# A helical minibinder against a winged helix-turn-helix regulator

The target was a winged helix-turn-helix transcriptional regulator from Pseudomonadota, or possibly one domain of it.

Target sequence: MADVYQALSSSVRRDILALLKMQDLSAGDIAEQLDVGRSTLSGHLNVLKSADLVATQRQGTTIMYSLKTSVVEDVLNQLYSLFAKDTKE

Its binding site was mostly helical. One side comprised Y5, L8, S9, R14, L17, K21 and M22, near the amino terminus. The other ran from the strand residue L67 through a helix bearing T69, V72, E73, V75, L76, N77, L79, Y80 and F83.

The binder was a 76-residue miniprotein that began as: DDDEEEDFFDEDDEDALARLRALLRLVRRLARRLRRNMNADGAADEAIQILDFLFDMGRFIYRKRLREIRERKRAR

Predicted structure:
């Protein structure tokens, strides 16, 4: 769960997720739309995958990335619980 | 199936939508509070950007869930 907040701390990674909100994309598609080098993008995608914010599916020789929303719901629930406790102190 | 709930997914769906609305209200309130109480320090700015992103994503989840509920209702 701490990995999710770290994953969201980068504006590039937030932009990746915003693209995936609209449709599933390959790494090449994402690199083209964000004007980011392929090796740098690979690092960002690994961080997102490790945080479970994206899912991957192999389609032939291409890996398609898709947005996972369940983790965002978990983060929202966690924030609600934490702030309820913090407001009491 | 015998475990299929007929016509009452609306009650559970309403609870899920209400919970999500409450979470979105909280996130917006927290972002506003952080913006008021923290000057433009780097750490506060990043937290606000993350909260704004979570709010936007939560709205997307809410709209998707609502669409799915409407499709289920139409099919029934």
């Amino acid at each position: 769960m701490a990995d999710v907040y770290q994953a969201l701390s980068s504006s590039v990674r937030r932009d990746i997720l915003a693209l995936l909100k609209m449709q599933d994309l390959s790494a090449g598609d994402i690199a083209e739309q964000l004007d980011v080098g392929r090796s740098t993008l690979s690092g960002h995608l690994n961080v997102l995958k490790s945080a479970d914010l994206v899912a991957t599916q192999r389609q032939g020789t291409t890996i398609m990335y898709s947005l996972k929303t369940s983790v965002v719901e978990d983060v929202l629930n966690q924030l609600y619980s934490l702030f309820a406790k913090d407001t009491k102190e | 199936d015998d475990d299929e709930e007929e016509d009452f997914f609306d009650e559970d769906d309403e609870d899920a939508l209400a919970r999500l609305r409450a979470l979105l209200r909280l996130v917006r309130r927290l972002a506003r509070r952080l913006r008021r109480n923290m000057n433009a320090d780097g750490a506060a700015d990043e937290a606000i950007q993350i909260l704004d992103f979570l709010f936007d994503m939560g709205r997307f989840i809410y709209r998707k869930r609502l669409r799915e509920i409407r499709e289920r209702k139409r099919a029934r």

Binder helix 1 laid L23, L26 and L30 against the target's L76–F83 stretch, while helix 2 crossed the rest of the site with residues from E46 to R65. Each mutant was made from and compared with the best design so far, called the parent. All structures were predictions, and effects on binding were computed from them rather than measured.

## The two contact helices

The mutant L23N/L26F/F53N increased predicted affinity and became the parent. Binder L23 had rested against target L76, N77 and Y80; asparagine kept the L76 contact and formed a hydrogen bond to N77. At position 26, leucine had reached only target Y80, whereas the broader phenylalanine also covered F83 and A84. F53N gave up contact with target L8 and L17 but stayed against R14. Elsewhere, binder E46 gained a salt bridge to target R14, and binder D56 lost one to target K21. The new hydrogen bond and aromatic packing may have outweighed the losses, but no single replacement could be credited.

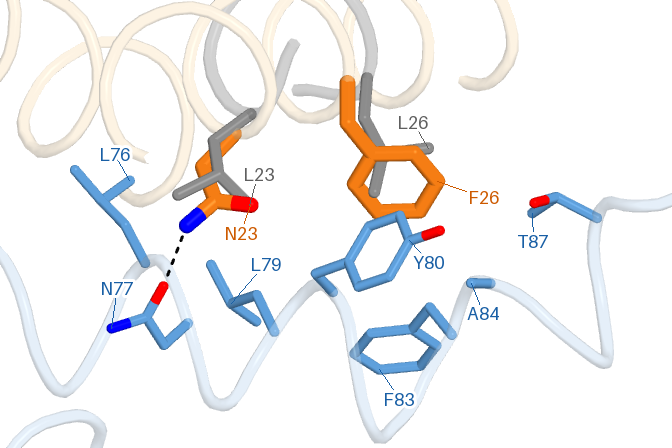
L26F and L23N are shown with the old side chains in gray, the new in orange, and target residues including L76, N77, Y80, F83 and A84 in blue. Only one of the repeated predictions is pictured each time, with dashes for its possible hydrogen bonds; the text follows the consensus of the predictions, so the two can differ.

G58M was predicted to be severely damaging. The glycine had only grazed target V72 and L76, and with methionine the binder could no longer be placed reliably. Helix 2 probably passed too close to the target here to admit a long side chain.

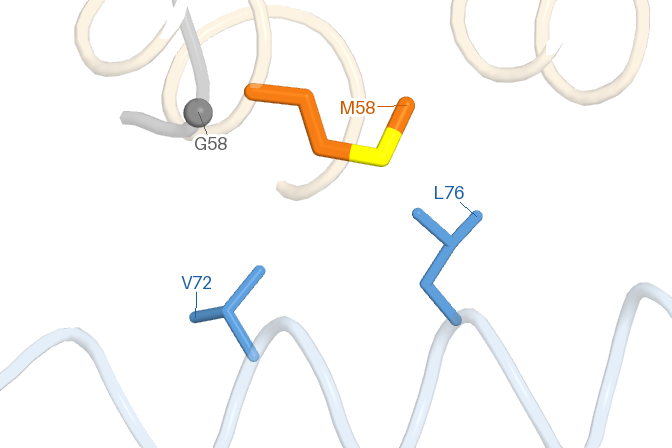
G58M is shown with target V72 and L76.

## The polar edge at target S9 and R14

With E46Q, predicted affinity was essentially unchanged, and the parent was kept. Glutamate had touched target S9 and formed a salt bridge with R14. Glutamine lost the bridge but remained against S9 and hydrogen-bonded to its backbone, suggesting that one polar interaction could stand in for another.

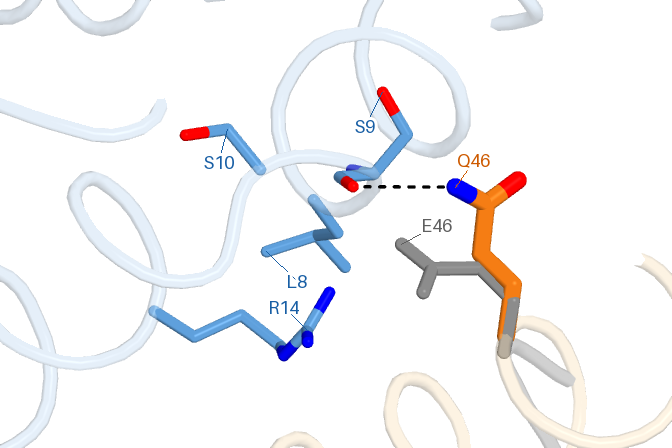
E46Q is shown beside target L8, S9, S10 and R14.

Predicted affinity rose with Q49A, which was carried forward. Although the glutamine had hydrogen-bonded to target R14 in the starting design, it made only glancing contact in the parent, as did the alanine that replaced it. The contacts did not explain the gain.

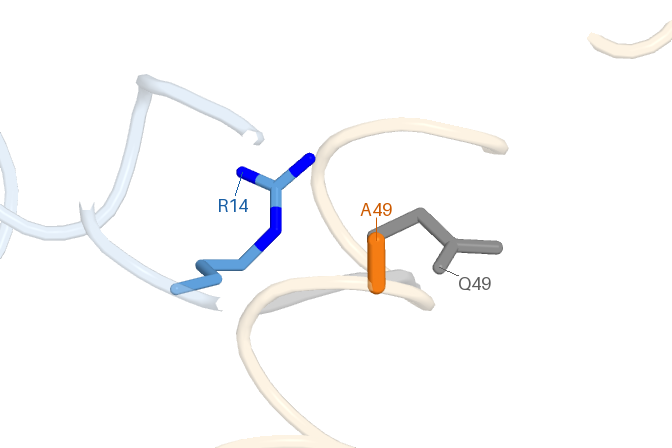
Q49A is shown next to target R14.

## The hydrophobic face of helix 2 and its borders

M57L lowered predicted affinity and was set aside. Leucine met the same target residues as methionine: L17, K21, L67 and V72. Its neighbours shifted, however, with binder F60 moving from target M22 to L67 and binder N53 losing a hydrogen bond to the backbone of target R14. Flexible, unbranched methionine may have fitted this pocket in a way that branched leucine could not.

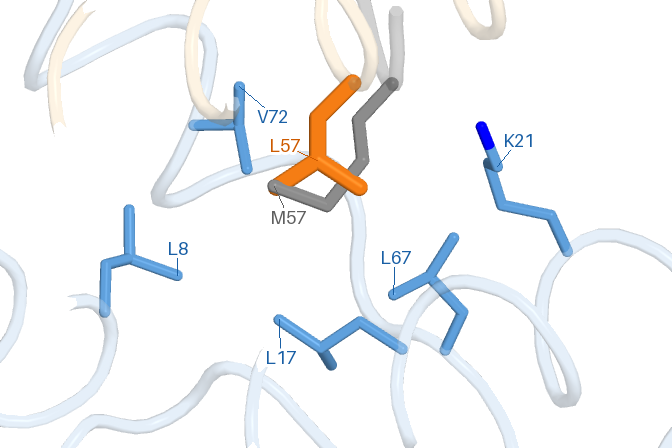
M57L is shown among target L8, L17, K21, L67 and V72.

The combination L20I/L54I/M57V was predicted to be very harmful. In the parent, binder L20 had skimmed target E73 and L76, binder L54 had sat against target L8 and V75, and binder M57 had occupied its pocket. The mutant gave no dependable model of the complex. Each new residue was hydrophobic but branched at the β-carbon, which crowds a helical backbone and alters packing. That was a plausible cause, though the individual effects could not be separated.

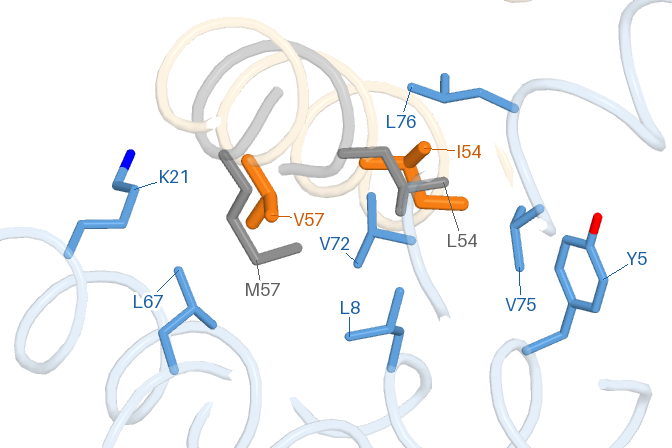
L54I and M57V are shown with target residues including L8, K21, L67, V72 and V75.

Predicted affinity fell sharply with I50W. Isoleucine had lain against target L8 and S9. Tryptophan reached Y5, L8 and L79 and donated a hydrogen bond to the Y5 backbone. Meanwhile binder F26, L54 and M57 lost contact with target A84, L8 and K21, respectively. The bulky ring apparently made its own contacts at the expense of the wider fit.

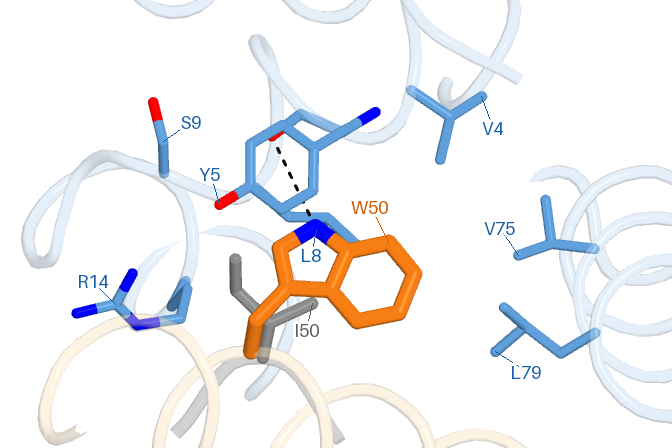
I50W is shown with target residues including Y5, L8, S9 and L79.

L24V/A49K/L51I also brought a large decrease in predicted affinity. Binder position 24 remained marginal to target L76, and position 51 lost its faint contact with target L79. Lysine at 49 pressed against target R14, bringing like charges together, and the hydrogen bond from binder N53 to that arginine's backbone disappeared. Repulsion was a reasonable suspect, but A49K was not examined alone.

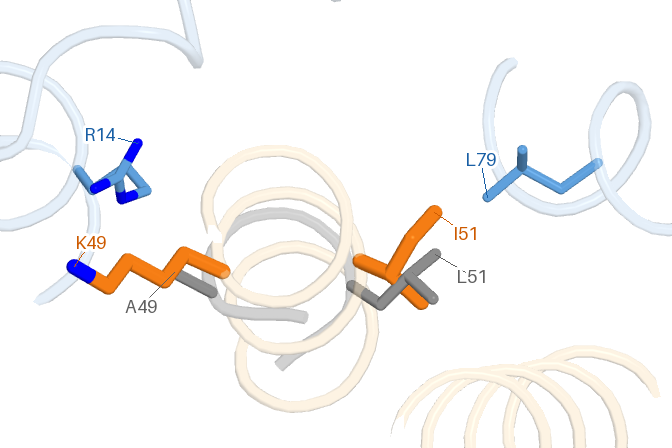
A49K and L51I are shown with target R14 and L79.

For L30H/L54K/F60M, the fall in predicted affinity was steep. Binder L30 had originally met target F83, binder L54 lay against target L8 and V75, and binder F60 covered target K21 and M22. No trustworthy bound arrangement emerged for the mutant. Burying a lysine charge among hydrocarbon side chains is costly, so L54K seemed the likeliest cause, although its companions may have contributed.

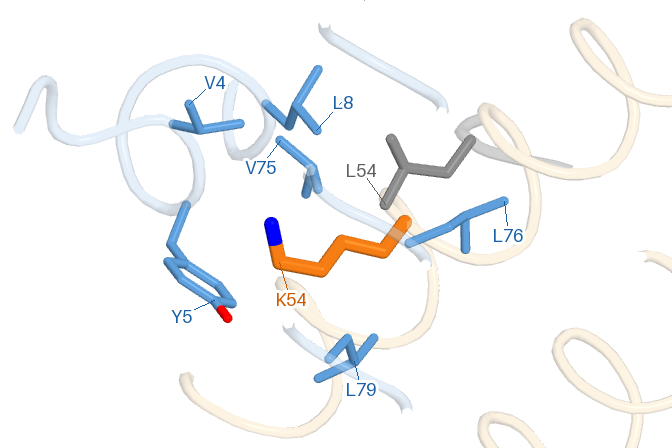
L54K is shown among target V4, Y5, L8, V75, L76 and L79.

## Helix 1 beside target N77 and Y80

A22R was predicted to be advantageous, and this mutant became the parent. Alanine had made no consistent contact with the target. Arginine was long enough to hydrogen-bond to target N77 and lie against Y80, and binder N23 gained contact with Y80 as well. With a hydrocarbon stem and a flat, hydrogen-donating tip, arginine appeared well suited to an amide lying beside an aromatic ring.

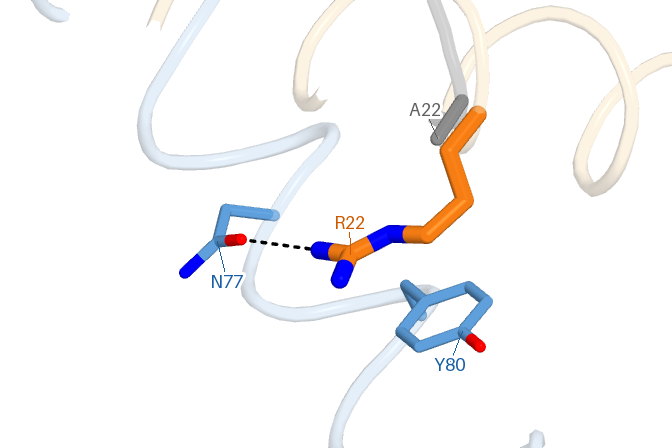
A22R is shown with target N77 and Y80.

## Helix 2 from target S9 to M22

Predicted affinity decreased with E46I. Isoleucine preserved the contact with target S9 but could not form the salt bridge to R14. Binder N23, M57 and F60 also lost contact with target Y80, K21 and M22, respectively. Since neutral glutamine had been tolerated, the loss of polarity seemed a better explanation than the loss of charge.

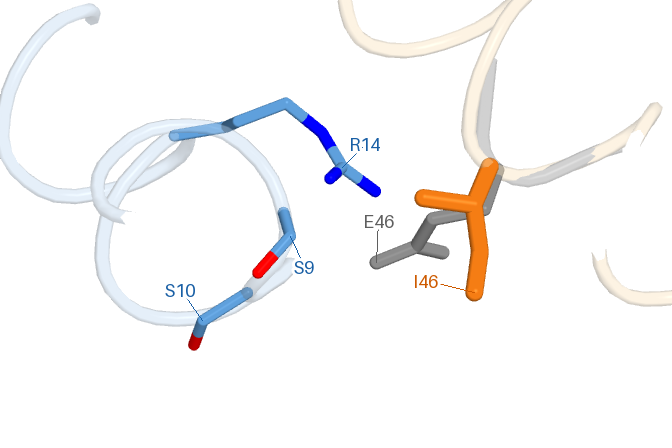
E46I is shown beside target S9, S10 and R14.

F60A was predicted to be harmless, but it offered no gain and was not adopted. Phenylalanine had covered target K21 and M22. Alanine retained only K21, and binder M57 lost its own contact with that lysine. The ring therefore seemed to contribute little despite its size.

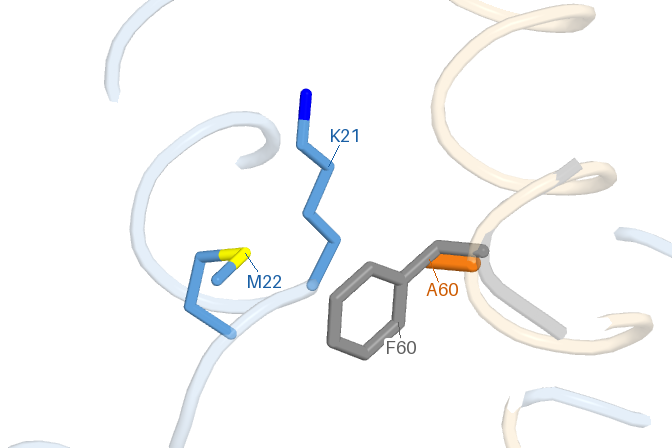
F60A is shown with target K21 and M22.

M57L, now made in the parent carrying R22, again reduced predicted affinity. Leucine still touched target L17, K21, L67 and V72, and binder F60 again traded target M22 for L67. This time binder E46 lost its salt bridge and binder N23 its contact with target Y80. The repeated result suggested that the pocket was sensitive to shape as well as hydrophobicity.

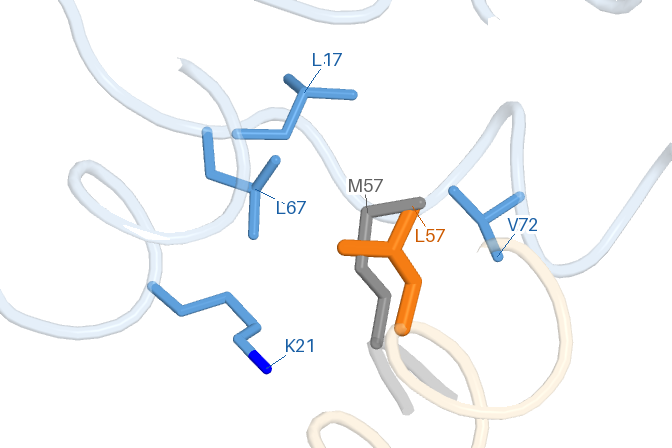
M57L is shown with target L17, K21, L67 and V72.

E46L was predicted to be harmful. Leucine kept glutamate's contact with target S9 but not its bridge to R14, and farther along the helix binder M57 slipped from target K21 and L67 toward L8. Leucine is comfortable in helices, so the earlier loss with isoleucine was unlikely to reflect β-branching alone. Both results pointed to a preference for a hydrogen-bonding side chain.

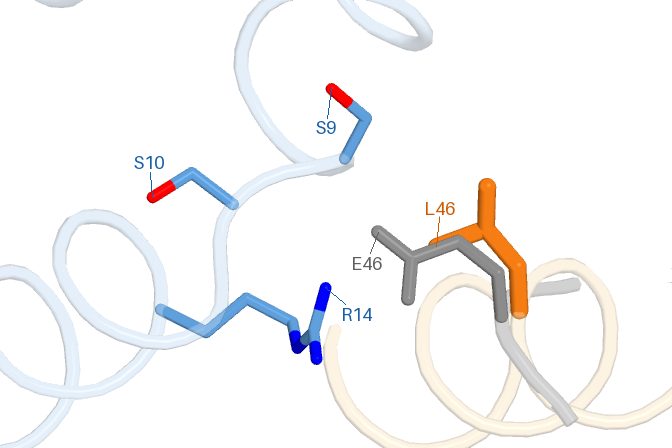
E46L is shown near target S9, S10 and R14.

A49D left predicted affinity about level, and alanine was retained. In this parent A49 rested against target R14. Aspartate formed a salt bridge with that arginine, but binder E46 lost its own, so the mutant seems merely to have exchanged one ion pair for another.

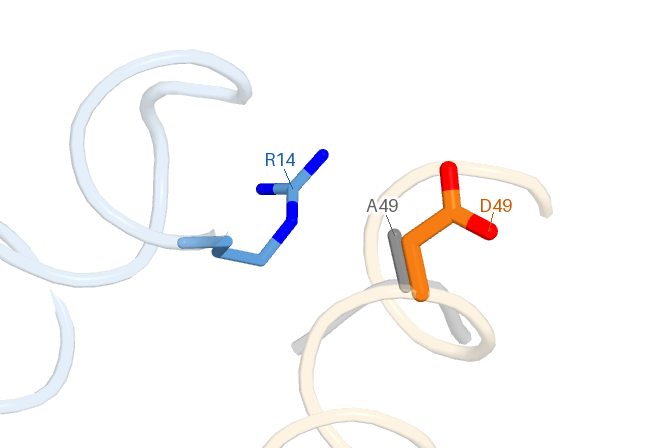
A49D is shown beside target R14.

## The central patch and its flanks

Predicted affinity dropped greatly with N23W/A49G/F60W. Binder N23 had contacted target L76 and Y80 and hydrogen-bonded to N77, while binder A49 had met target R14 and binder F60 target K21 and M22. The mutant's position on the target was too uncertain for new contacts to be assigned. Crowding by either tryptophan, or loosening of helix 2 by glycine, could have been responsible.

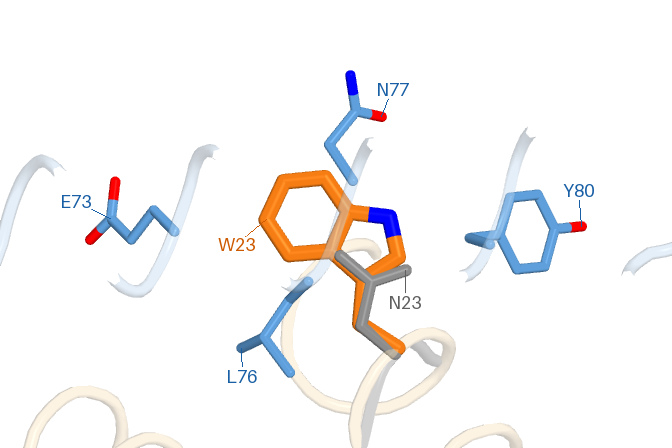
N23W is shown with target E73, L76, N77 and Y80.

A47F/L54F/F60L was predicted to be strongly damaging. Binder position 47, previously without a lasting contact, now reached target F83. Phenylalanine at 54 kept target L8 and V75 and added the target's V4 and L53. Leucine at 60 retained target K21 but not M22, and the salt bridge from binder E46 was lost. Because even alanine had been tolerated at 60, overfilling by the new rings was the more likely explanation, though neither was tested alone.

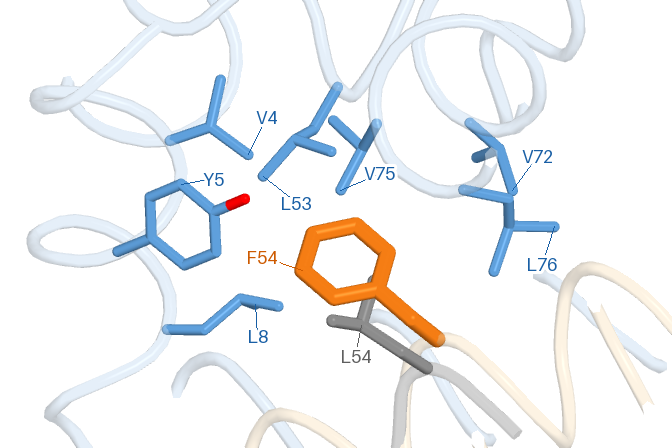
L54F is shown among target residues including V4, L8, L53 and V75.

A49S was predicted to be tolerated, with no clear gain, and the parent stood. Serine lay against target R14 just as alanine had, and no other contact changed. Together with the aspartate result, this suggested that short side chains of differing polarity served about equally here.

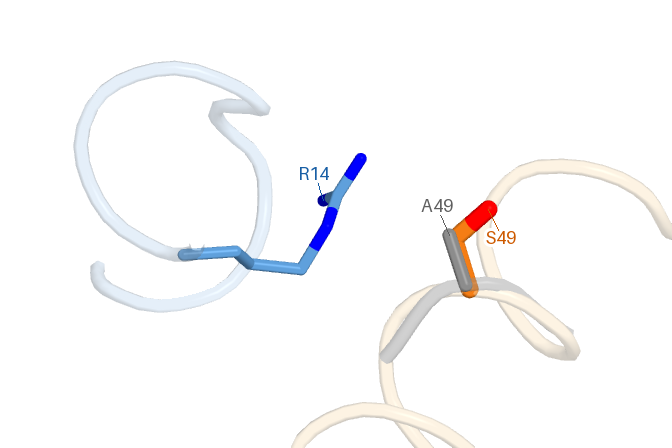
A49S is shown with target R14.

I50K caused a large fall in predicted affinity. In the parent, isoleucine contacted target L8. Lysine added Y5 and S9 and hydrogen-bonded to the Y5 backbone, while binder M57 lost target K21. Tryptophan had made a similar hydrogen bond and also fared badly. The position apparently suited a compact hydrophobic residue, with an extra bond unable to repay the cost of bulk or partly buried charge.

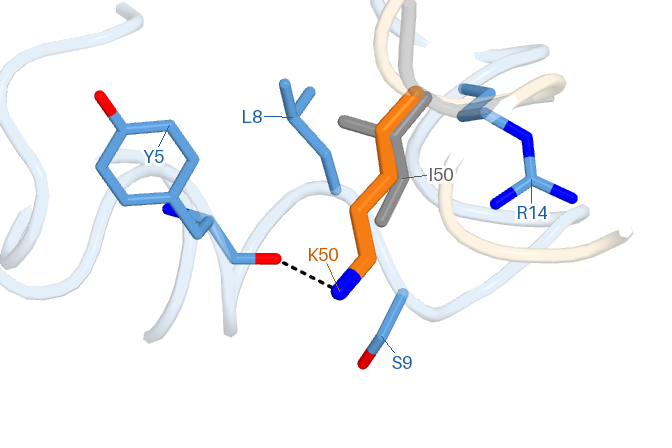
I50K is shown with target Y5, L8, S9 and R14.

## The interface as a whole

The best design carried A22R/L23N/L26F/Q49A/F53N. Its predicted affinity was far above that of the starting design, and its interface was modelled with confidence.

Final sequence: DDDEEEDFFDEDDEDALARLRRNLRFVRRLARRLRRNMNADGAADEAIAILDNLFDMGRFIYRKRLREIRERKRAR

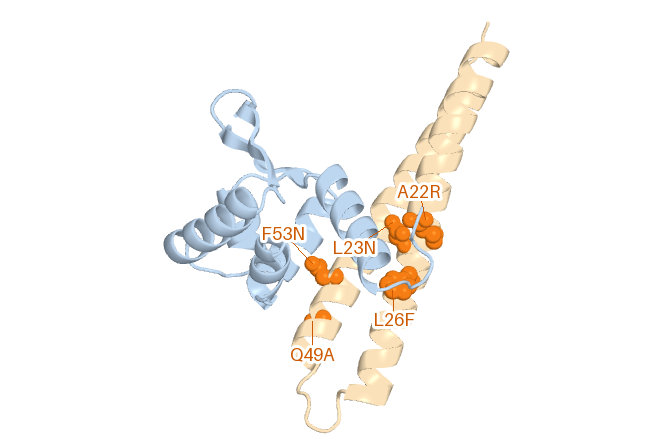
The whole final complex is shown with the target in pale blue, the binder in pale orange, and the side chains that differ from the start as orange spheres.

On helix 1, the predictions favored hydrogen bonding to target N77 combined with packing over target L76, Y80 and F83. Arginine at binder position 22 helped in its own right. Binder N23 and F26 served the same surface, but were supported only as a group with N53 on helix 2.

Along helix 2, they favored a closely fitted hydrophobic row: isoleucine at 50 against target L8, methionine at 57 among target L17, K21, L67 and V72, and glycine rather than methionine at 58. Leucine at 54 also appeared preferable, on the evidence of combined replacements. Binder I61 against target T69 and V72, and the salt bridge from binder R65 to target E73, completed the interface but were never varied. Near target R14, the preference was for glutamate or glutamine at binder position 46 and a short side chain at 49. Position 60 did not need its ring.

The predictions argued against aliphatic residues at 46, tryptophan or lysine at 50, and branching at 57. Less directly, they discouraged positive charge at 49 or 54 and large rings at 23, 47 or 54. Overall they favored preserving the shape of the hydrophobic centre and adding well-matched contacts at its rim.